# Fitting a nanobody to an ester cyclase

The surface covered by this nanobody, on an ester cyclase from Chloroflexota, consisted mostly of loops and helices. It was rich in methionine and other nonpolar residues, with acidic side chains and exposed backbone among them. All structures and outcomes described here came from computation, and no affinity was measured.

Target sequence: MSEENKALFRRFIDDIMKNKKIDVIDELMDANFIEHNPIQGVPPGIAGMKDLMGMFFAAFPDLDSTIDLLVAEGDLVAGRMTTTGTHTGDFMGIPATGKRVNFTETHIVRIANGKAVEHWGNQDDMAMMQQLGVIPEG

Starting nanobody: EVQLVESGGGVVQPGRSLRLSCAASGFKLYQFIPHWVRQAPGKGLEWIGNIVVFNYKEYNPSLKSLVTISRDDSTNTLYLQMNSLRAEDTAIYYCARLNRNTWEYAYWGKGTLVTVSS

In silico complex, binder last:
């Protein structure tokens, strides 16, 4: 149902993105979920996702994500978030720079049996990498 | 134990292409920023480029038309594709985990020699 599906999406943001409880992902996502927008270089599945989240949470201990918009229809939930953080930990071998990141994300999930079974995601990773000085501003 | 092992070097004629490999162990390539660096005879280290998560790549501007960096995360292997090789591309080629801001090289491979010669 739409409100239960929105609640699952909110729990992902609250427990995992805000509170860094990475292992909650096992409760919220199906182990065989279909990823339509894989992140290049990251192994598929929950294990790769946990590793990547762990890297970001270590680099940005104050990482915060705020839901700007949340809509649901049928078994689909779509959310737009603004994510912020301060680079105070090591990131990919780059020592803390003190720089802040501020970028947007859009995520669509299909939910079945109380778990996300499909995911479409886009984030402004170019903005994030430019803000950190990892790639040049264009 | 962190290791980086380069391979694929050898003698190659000018104008040809060559693909170098760097097998990484003890860490996952996508978790760090791996780089390619070279050192020509009698010269200092020259940065070639890097690859980061989300598949963003950065190249030395003087080389970017000649090289392509890629990564196969199922084999944890970094690649350097070099095209239209010239005599000045003769060098020992290294892969490294490094912090570009400080240019500290925390882990290096042993290098693989490329000789571009008639």
């Amino acid at each position: 149902m739409s409100e239960e599906n929105k609640a699952l999406f909110r729990r992902f943001i609250d427990d995992i993105m805000k509170n860094k409880k990475i292992d909650v992902i096992d409760e919220l996502m199906d182990a065989n979920f279909i990823e339509h927008n894989p992140i290049q270089g990251v192994p598929p599945g929950i294990a790769g996702m946990k590793d990547l989240m762990g890297m970001f949470f270590a680099a940005f201990p104050d990482l915060d994500s705020t839901i700007d918009l949340l809509v649901a229809e049928g078994d689909l939930v779509a959310g737009r978030m603004t994510t912020t953080g301060t680079h105070t930990g090591d990131f990919m071998g780059i020592p803390a720079t003190g720089k802040r990141v501020n970028f947007t994300e859009t995520h669509i999930v299909r939910i079945a049996n109380g778990k996300a079974v499909e995911h479409w995601g886009n984030q402004d990773d170019m903005a994030m990498m430019q803000q950190l000085g990892v790639i040049p501003e264009g | 134990e962190v290791q980086l092992v380069e391979s694929g070097g050898g003698v190659v004629q000018p104008g040809r292409s060559l693909r170098l490999s760097c097998a990484a162990s003890g860490f996952k390539l996508y978790q760090f920023i791996p780089h390619w660096v070279r050192q020509a005879p009698g010269k200092g280290l020259e940065w070639i480029g890097n690859i980061v998560v989300f598949n963003y790549k950065e190249y030395n501007p003087s080389l970017k038309s000649l090289v392509t960096i890629s990564r196969d995360d199922s084999t944890n292997t970094l690649y350097l594709q070099m095209n239209s090789l010239r005599a000045e591309d003769t060098a020992i080629y290294y892969c490294a985990r490094l912090n570009r801001n400080t240019w500290e090289y925390a882990y290096w491979g042993k290098g693989t020699l490329v000789t571009v010669s008639s």

Residues are numbered sequentially along each chain, without an antibody numbering scheme. Each trial made substitutions in the parent sequence, meaning the best binder up to that point, within its complementarity-determining regions (CDRs).

## Trial 1: Phe54Arg + Asn55Gly

In CDR2, Phe54 lay against target Ile39, Asp125 and Met129, while Asn55 grazed target Gln40. With Phe54Arg + Asn55Gly engineered into the binder, the target was predicted to find it a looser partner. No reliable binding arrangement emerged, and the parent sequence stayed. Arginine may have suited the partly nonpolar site poorly, although glycine could also have loosened the loop.

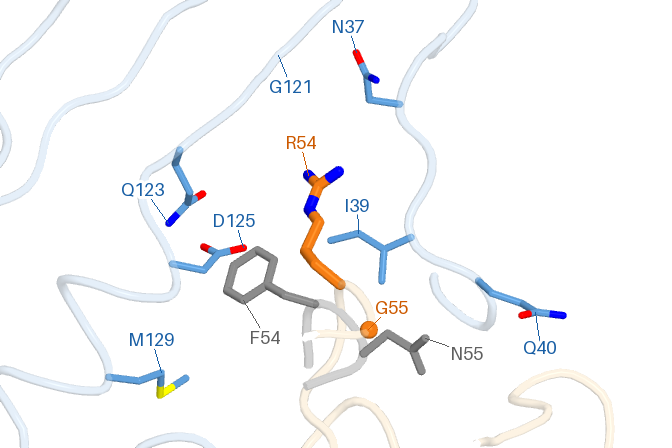
Phe54Arg + Asn55Gly near target Ile39, Gln40, Asp125 and Met129, with old side chains gray, new ones orange and target residues blue. Here and below, any dashes link polar atoms that lie close in one sampled model; some don't hold up in repeat predictions, and the text doesn't count them.

## Trial 2: Phe54Arg + Tyr56Phe

Phe54Arg was next paired with Tyr56Phe, at a tyrosine that hydrogen-bonded to target Asp125 and the Met126 backbone. The pair probably left the binder holding less tightly, according to the prediction, and was discarded. The variant could not be placed with confidence. Suspicion fell on the recurring arginine, but neither substitution was isolated here.

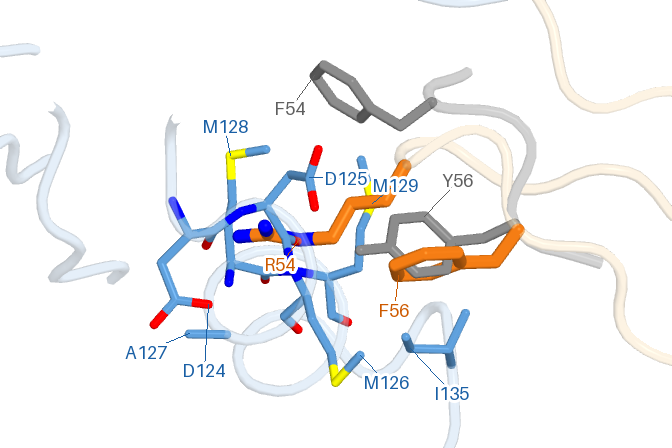
Phe54Arg + Tyr56Phe, superimposed on the parent complex, near target Asp125, Met126 and Met129.

## Trial 3: Val52Leu

Val52, in CDR2, rested against target Val134. Computationally, the binder carrying Val52Leu bound far more favorably than the parent sequence, and replaced it.

Leucine itself only brushed target Gln40, Met129 and Val134, but the surrounding contacts shifted. Binder Val53 reached target Phe91 and Met129, binder Ile33 exchanged target Met92 for Gly93, and binder Tyr56 lost its packing against target Met126. The longer side chain may have helped by reseating the loops.

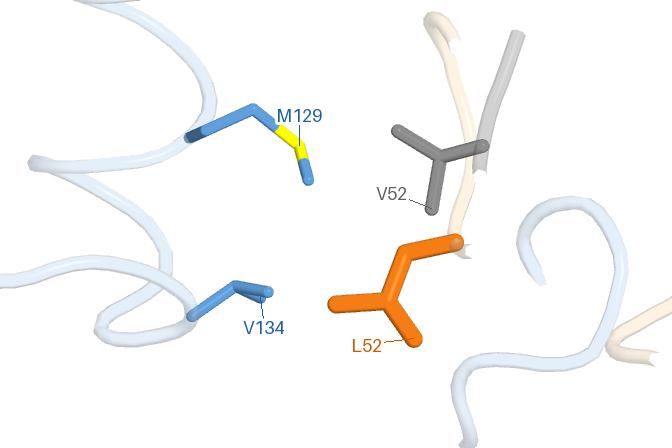
Val52Leu beside target Met129 and Val134.

## Trial 4: Gln31Arg

Gln31, in CDR1, leaned on target Met55. Against the parent sequence, Gln31Arg likely tied on predicted binding and was not adopted. Arginine kept that contact, adding a salt bridge to target Asp51 and a backbone hydrogen bond to target Gly93. The cost of stripping water from the charged groups may have cancelled their attraction.

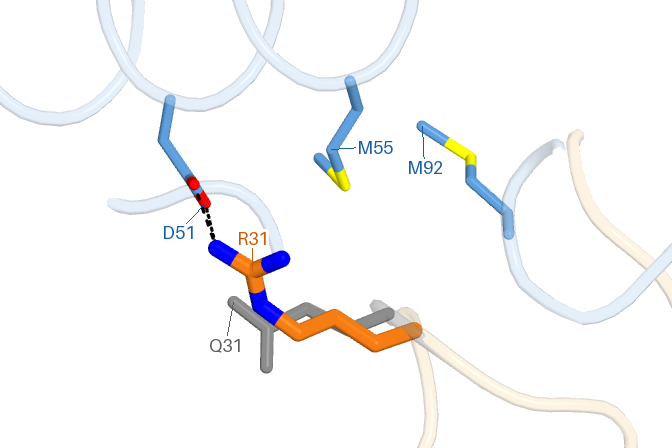
Gln31Arg with target Asp51, Met55 and Met92.

## Trial 5: Gln31Arg + Tyr56Arg

Gln31Arg was combined with Tyr56Arg, replacing a residue that hydrogen-bonded to target Asp125 and touched target Met129 and Ile135. This binder was predicted to underperform the parent sequence by a wide margin and was dropped.

Arg31 and Arg56 formed salt bridges with target Asp51 and Asp125, respectively, but Arg56 touched target Met126 instead of Met129 and Ile135. Because Gln31Arg alone had been neutral, the likely cause was losing the ring at position 56, for which charge pairing did not compensate.

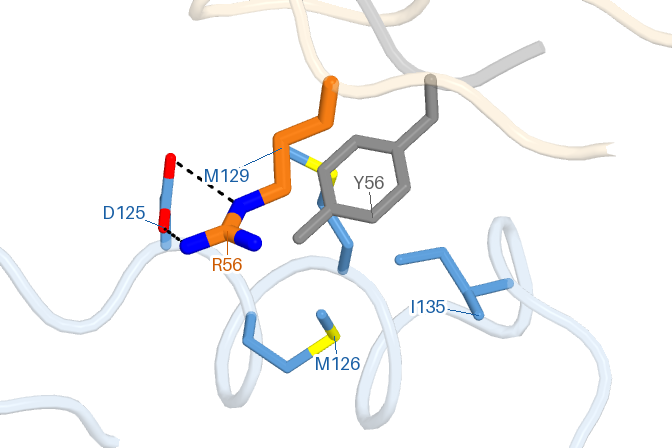
Tyr56Arg among target Asp125, Met126, Met129 and Ile135.

## Trial 6: Gln31Asp + Tyr56Phe

The same binder positions, facing target Met55 and Asp125 respectively, were varied again. Following Gln31Asp + Tyr56Phe, predicted binding was greatly reduced, and the parent sequence stood. The modelled complex was too uncertain to interpret, although repulsion between the new aspartate and target Asp51 was a plausible cause.

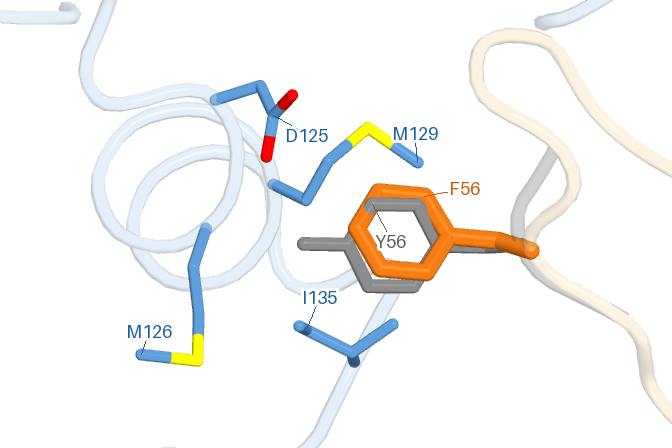
Tyr56Phe, overlaid on the parent complex, near target Asp125, Met126, Met129 and Ile135.

## Trial 7: Tyr30His

Tyr30, in CDR1, lay along the target loop from Gln40 to Pro43, touched target Met55 and hydrogen-bonded to target Asp51. With Tyr30His built in, the target was expected to find the binder a much looser partner. The variant had no dependable placement and was set aside. Histidine, smaller and more polar, perhaps could not cover the loop while reaching the aspartate.

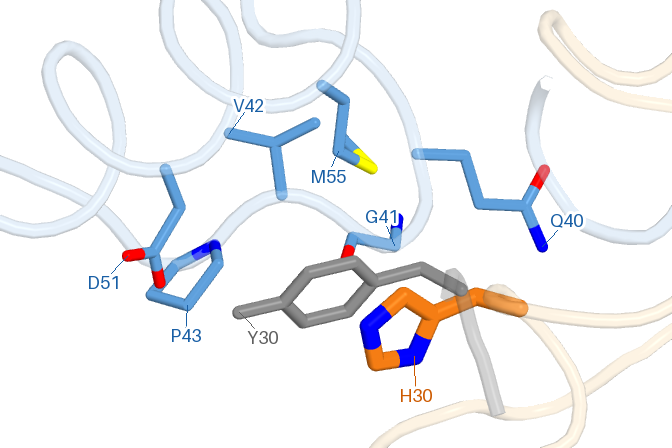
Tyr30His beside target Gln40 to Pro43, Asp51 and Met55.

## Trial 8: Gln31Arg + Phe32Asn + Asn101Gly

Gln31 contacted target Met55, Phe32 skimmed target Met92 and Gly93, and Asn101, in CDR3, just reached target Pro95. By prediction, Gln31Arg + Phe32Asn + Asn101Gly probably left the binder holding more tightly, and all three entered the parent sequence.

Arg31 again bonded to target Asp51 and Gly93, while Asn32 and Gly101 made only glancing contacts. Since arginine alone had tied, the gain apparently required at least one companion substitution, though the contacts did not reveal why.

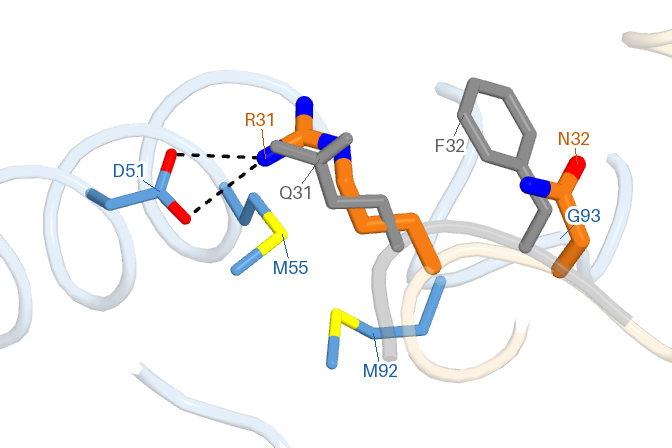
Gln31Arg + Phe32Asn with target Asp51, Met55, Met92 and Gly93.

## Trial 9: Leu52Asn

Leu52 now nestled against target Met129 and Val134. Computationally, the binder carrying Leu52Asn bound far less favorably than the parent sequence, which was retained. No trustworthy complex resulted. Asparagine resembles leucine in shape, so the loss probably reflected placing a polar amide against nonpolar side chains that could not satisfy its hydrogen bonds.

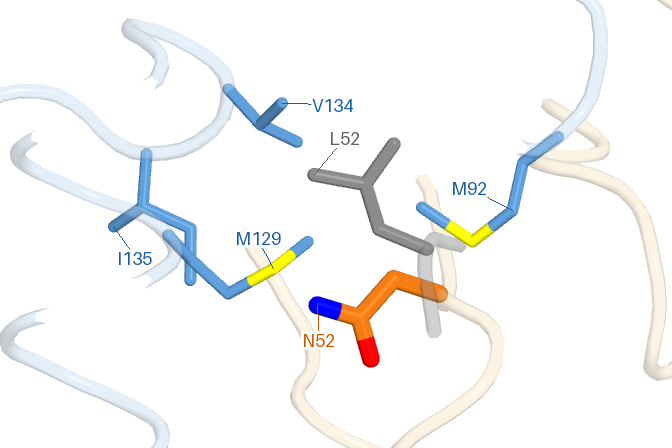
Leu52Asn near target Met92, Met129, Val134 and Ile135.

## Trial 10: Tyr30Trp + Leu52Met + Tyr56Lys

Tyr30 and Tyr56 hydrogen-bonded to target Asp51 and Asp125, respectively, and Leu52 met target Met129 and Val134. Against the parent sequence, Tyr30Trp + Leu52Met + Tyr56Lys likely lost heavily on predicted binding and was not kept.

Met52 preserved leucine's partners, whereas Trp30 covered the target loop at Gly41 without bonding to Asp51. Lys56 formed a salt bridge with target Asp125 but lost target Met126 and Ile135. The tyrosine replacements therefore seemed the likelier causes.

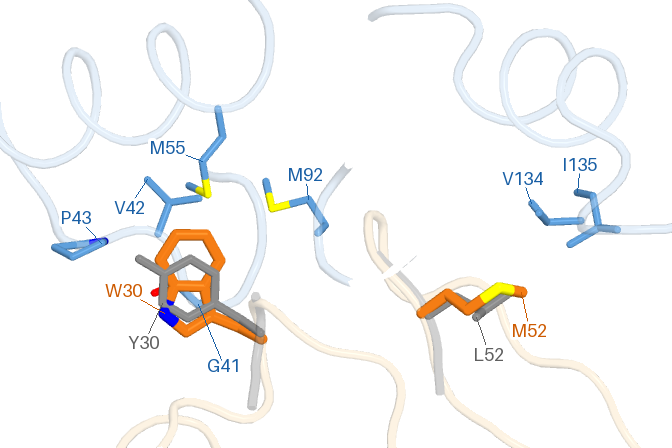
Tyr30Trp + Leu52Met with target Gly41 to Pro43, Met55 and Val134.

## Trial 11: Tyr30Gly + Arg31Gly

Tyr30 and Arg31 both engaged target Asp51 and covered neighboring nonpolar residues. Following Tyr30Gly + Arg31Gly, computed binding was sharply reduced, and the variant was discarded. Its position on the target was uncertain. Adjacent glycines removed the contacting side chains and probably also made CDR1 more flexible.

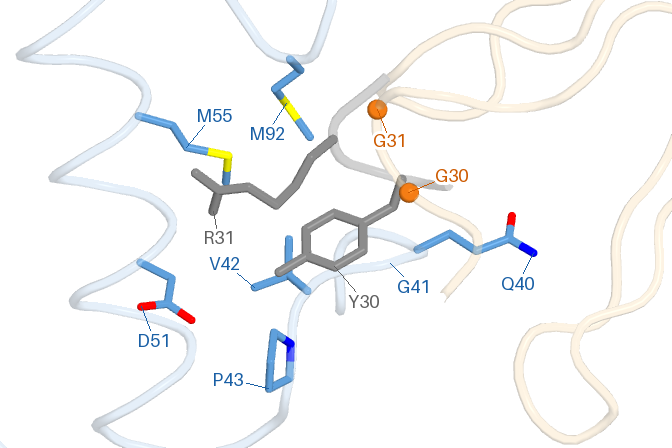
Tyr30Gly + Arg31Gly near target Gly41, Val42, Asp51 and Met55.

## Trial 12: Arg31Trp + Val53Tyr + Phe54Lys

Arg31 paired with target Asp51, Val53 touched target Met92 and Met129, and Phe54 sat among target Ile39, Phe91, Met128 and Met129. The binder with Arg31Trp + Val53Tyr + Phe54Lys was predicted to fall far short of the parent sequence and was dropped. Without a credible complex, the lost salt bridge, possible crowding at position 53 and new charge at position 54 could not be separated.

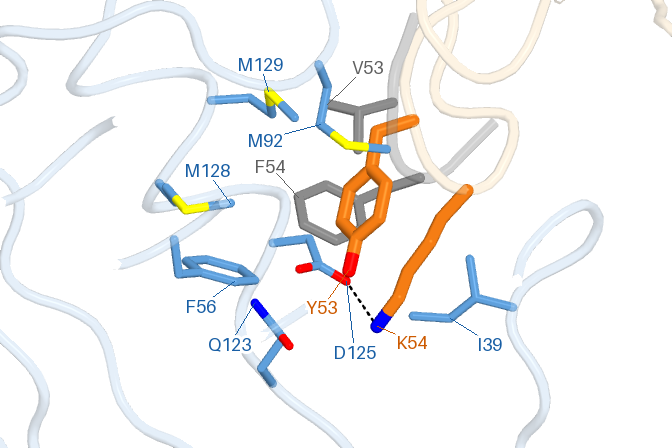
Val53Tyr + Phe54Lys among target Ile39, Met92, Met128 and Met129.

## Trial 13: Tyr30Ser

Tyr30 contacted target Gly41, Val42 and Met92 besides bonding to target Asp51. With Tyr30Ser introduced, the target was predicted to find the binder a far looser partner, so tyrosine stayed. Serine merely grazed target Gly41 and Met92. A hydroxyl apparently achieved little without the ring that supplied reach and packing surface.

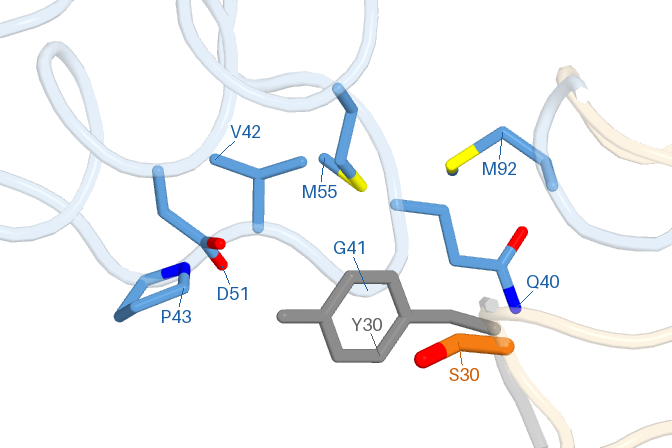
Tyr30Ser with target Gly41, Val42, Asp51 and Met92.

## Trial 14: Phe54Lys

Phe54 occupied a site lined by target Ile39, Phe91, Gln123, Asp125, Met128 and Met129. Phe54Lys alone probably left the binder holding much less tightly, as modelled, and was rejected. No convincing arrangement was found. Despite the nearby aspartate, this mostly nonpolar site seemed to prefer a ring to a charge, consistent with the earlier arginine variants.

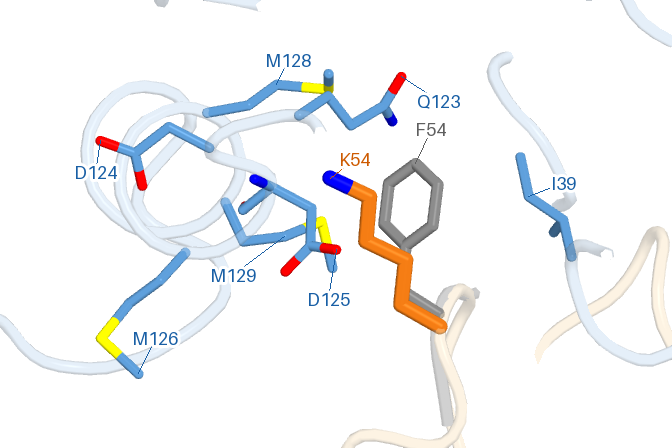
Phe54Lys, superimposed on the parent complex, near target Ile39, Asp125, Met128 and Met129.

## Trial 15: Tyr30Leu

Tyr30Leu placed a purely nonpolar side chain where tyrosine had bonded to target Asp51. Computationally, this binder bound very unfavorably compared with the parent sequence, which remained. Leucine lay against target Gln40, Gly41 and Met92 but missed Val42 and Asp51, suggesting that hydrophobic contact alone was insufficient here.

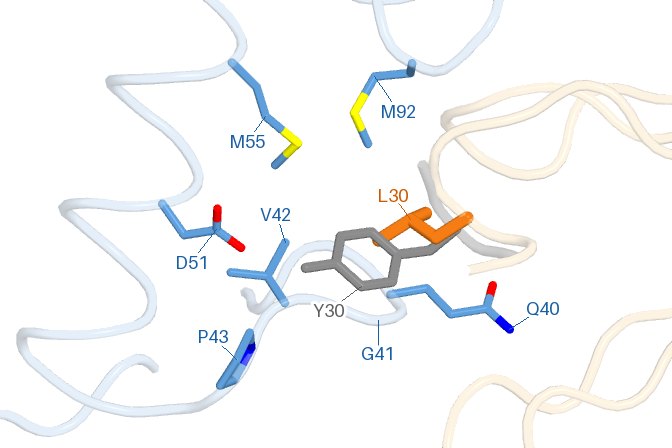
Tyr30Leu beside target Gln40 to Pro43, Asp51 and Met92.

## Trial 16: Leu52Phe + Phe54Met

Leu52 and Phe54 both touched target Met129, with leucine also reaching target Val134. Against the parent sequence, Leu52Phe + Phe54Met likely lost by a large margin on predicted binding and was set aside. The contacts could not be assigned reliably. Both residues remained hydrophobic, so shape may have mattered, with phenylalanine crowding one site or methionine filling the other poorly.

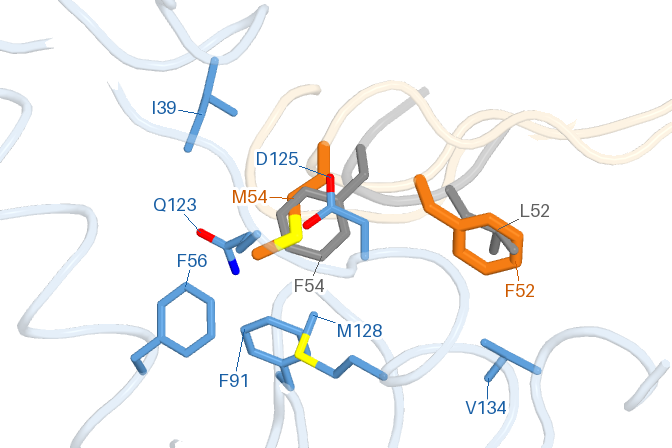
Leu52Phe + Phe54Met near target Ile39, Phe91, Met128 and Val134.

## Trial 17: Val53Pro + Asn55Tyr

Val53 rested on target Met92 and Met129, while Asn55 scarcely reached target Gln40. The binder with Val53Pro + Asn55Tyr was predicted to outbind the parent sequence and took its place.

Pro53 kept valine's partners and added target Ile94. Tyr55 lay against target Gln40 and hydrogen-bonded to the Gly41 backbone, while binder Tyr30 exchanged target Met92 for Gln40 and Pro43. Proline may have stiffened CDR2 as tyrosine extended the interface, but neither was tested alone.

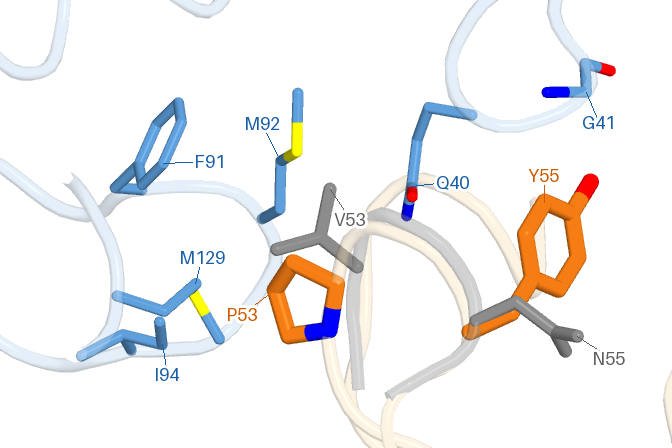
Val53Pro + Asn55Tyr with target Gln40, Gly41, Met92, Ile94 and Met129.

## Trial 18: Tyr56Phe

Tyr56 contacted target Asp125, Met126, Met129 and Ile135, hydrogen-bonding to the aspartate and the Met126 backbone. Following Tyr56Phe, predicted binding was essentially unaltered, and the parent sequence was kept. Phenylalanine lost the hydrogen bonds but preserved the packing, so the ring seemed to matter more than the hydroxyl. This also pointed toward Phe54Arg and Gln31Asp as the liabilities in trials 2 and 6, although those parent sequences differed.

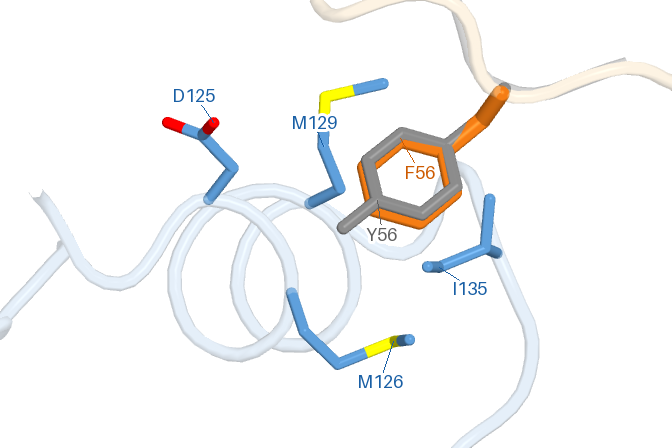
Tyr56Phe among target Asp125, Met126, Met129 and Ile135.

## What this target wants from a binder

The best design came from trial 17 and carried Gln31Arg + Phe32Asn + Val52Leu + Val53Pro + Asn55Tyr + Asn101Gly. It was predicted to bind far better than the starting nanobody, with a confidently modelled interface.

Final sequence: EVQLVESGGGVVQPGRSLRLSCAASGFKLYRNIPHWVRQAPGKGLEWIGNILPFYYKEYNPSLKSLVTISRDDSTNTLYLQMNSLRAEDTAIYYCARLNRGTWEYAYWGKGTLVTVSS

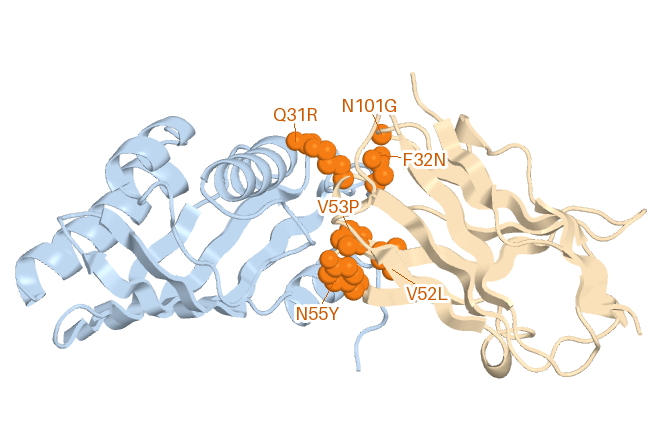
The final complex, with the target pale blue, the binder pale orange and side chains that differ from the start as orange spheres.

The predictions favored an interface carried by binder positions 30, 52, 54 and 56. Position 30 called for tyrosine, which combined loop packing with a hydrogen bond to target Asp51. Position 52 preferred leucine beside target Val134, position 54 phenylalanine among target Ile39, Phe91 and the methionines, and position 56 either tyrosine or phenylalanine.

Around this core, the predictions supported binder Arg31, Pro53 and Tyr55, although their gains appeared only in combinations. In CDR3, Arg100 paired with target Asp90 and Trp103 covered target Ile94 and Pro95, but neither was varied.

The predictions disfavored replacing Tyr30, putting a polar amide at position 52, or trading the rings at positions 54 and 56 for positive charges. Even beside the target's aspartates, well-fitted packing appeared to be worth more than an added salt bridge.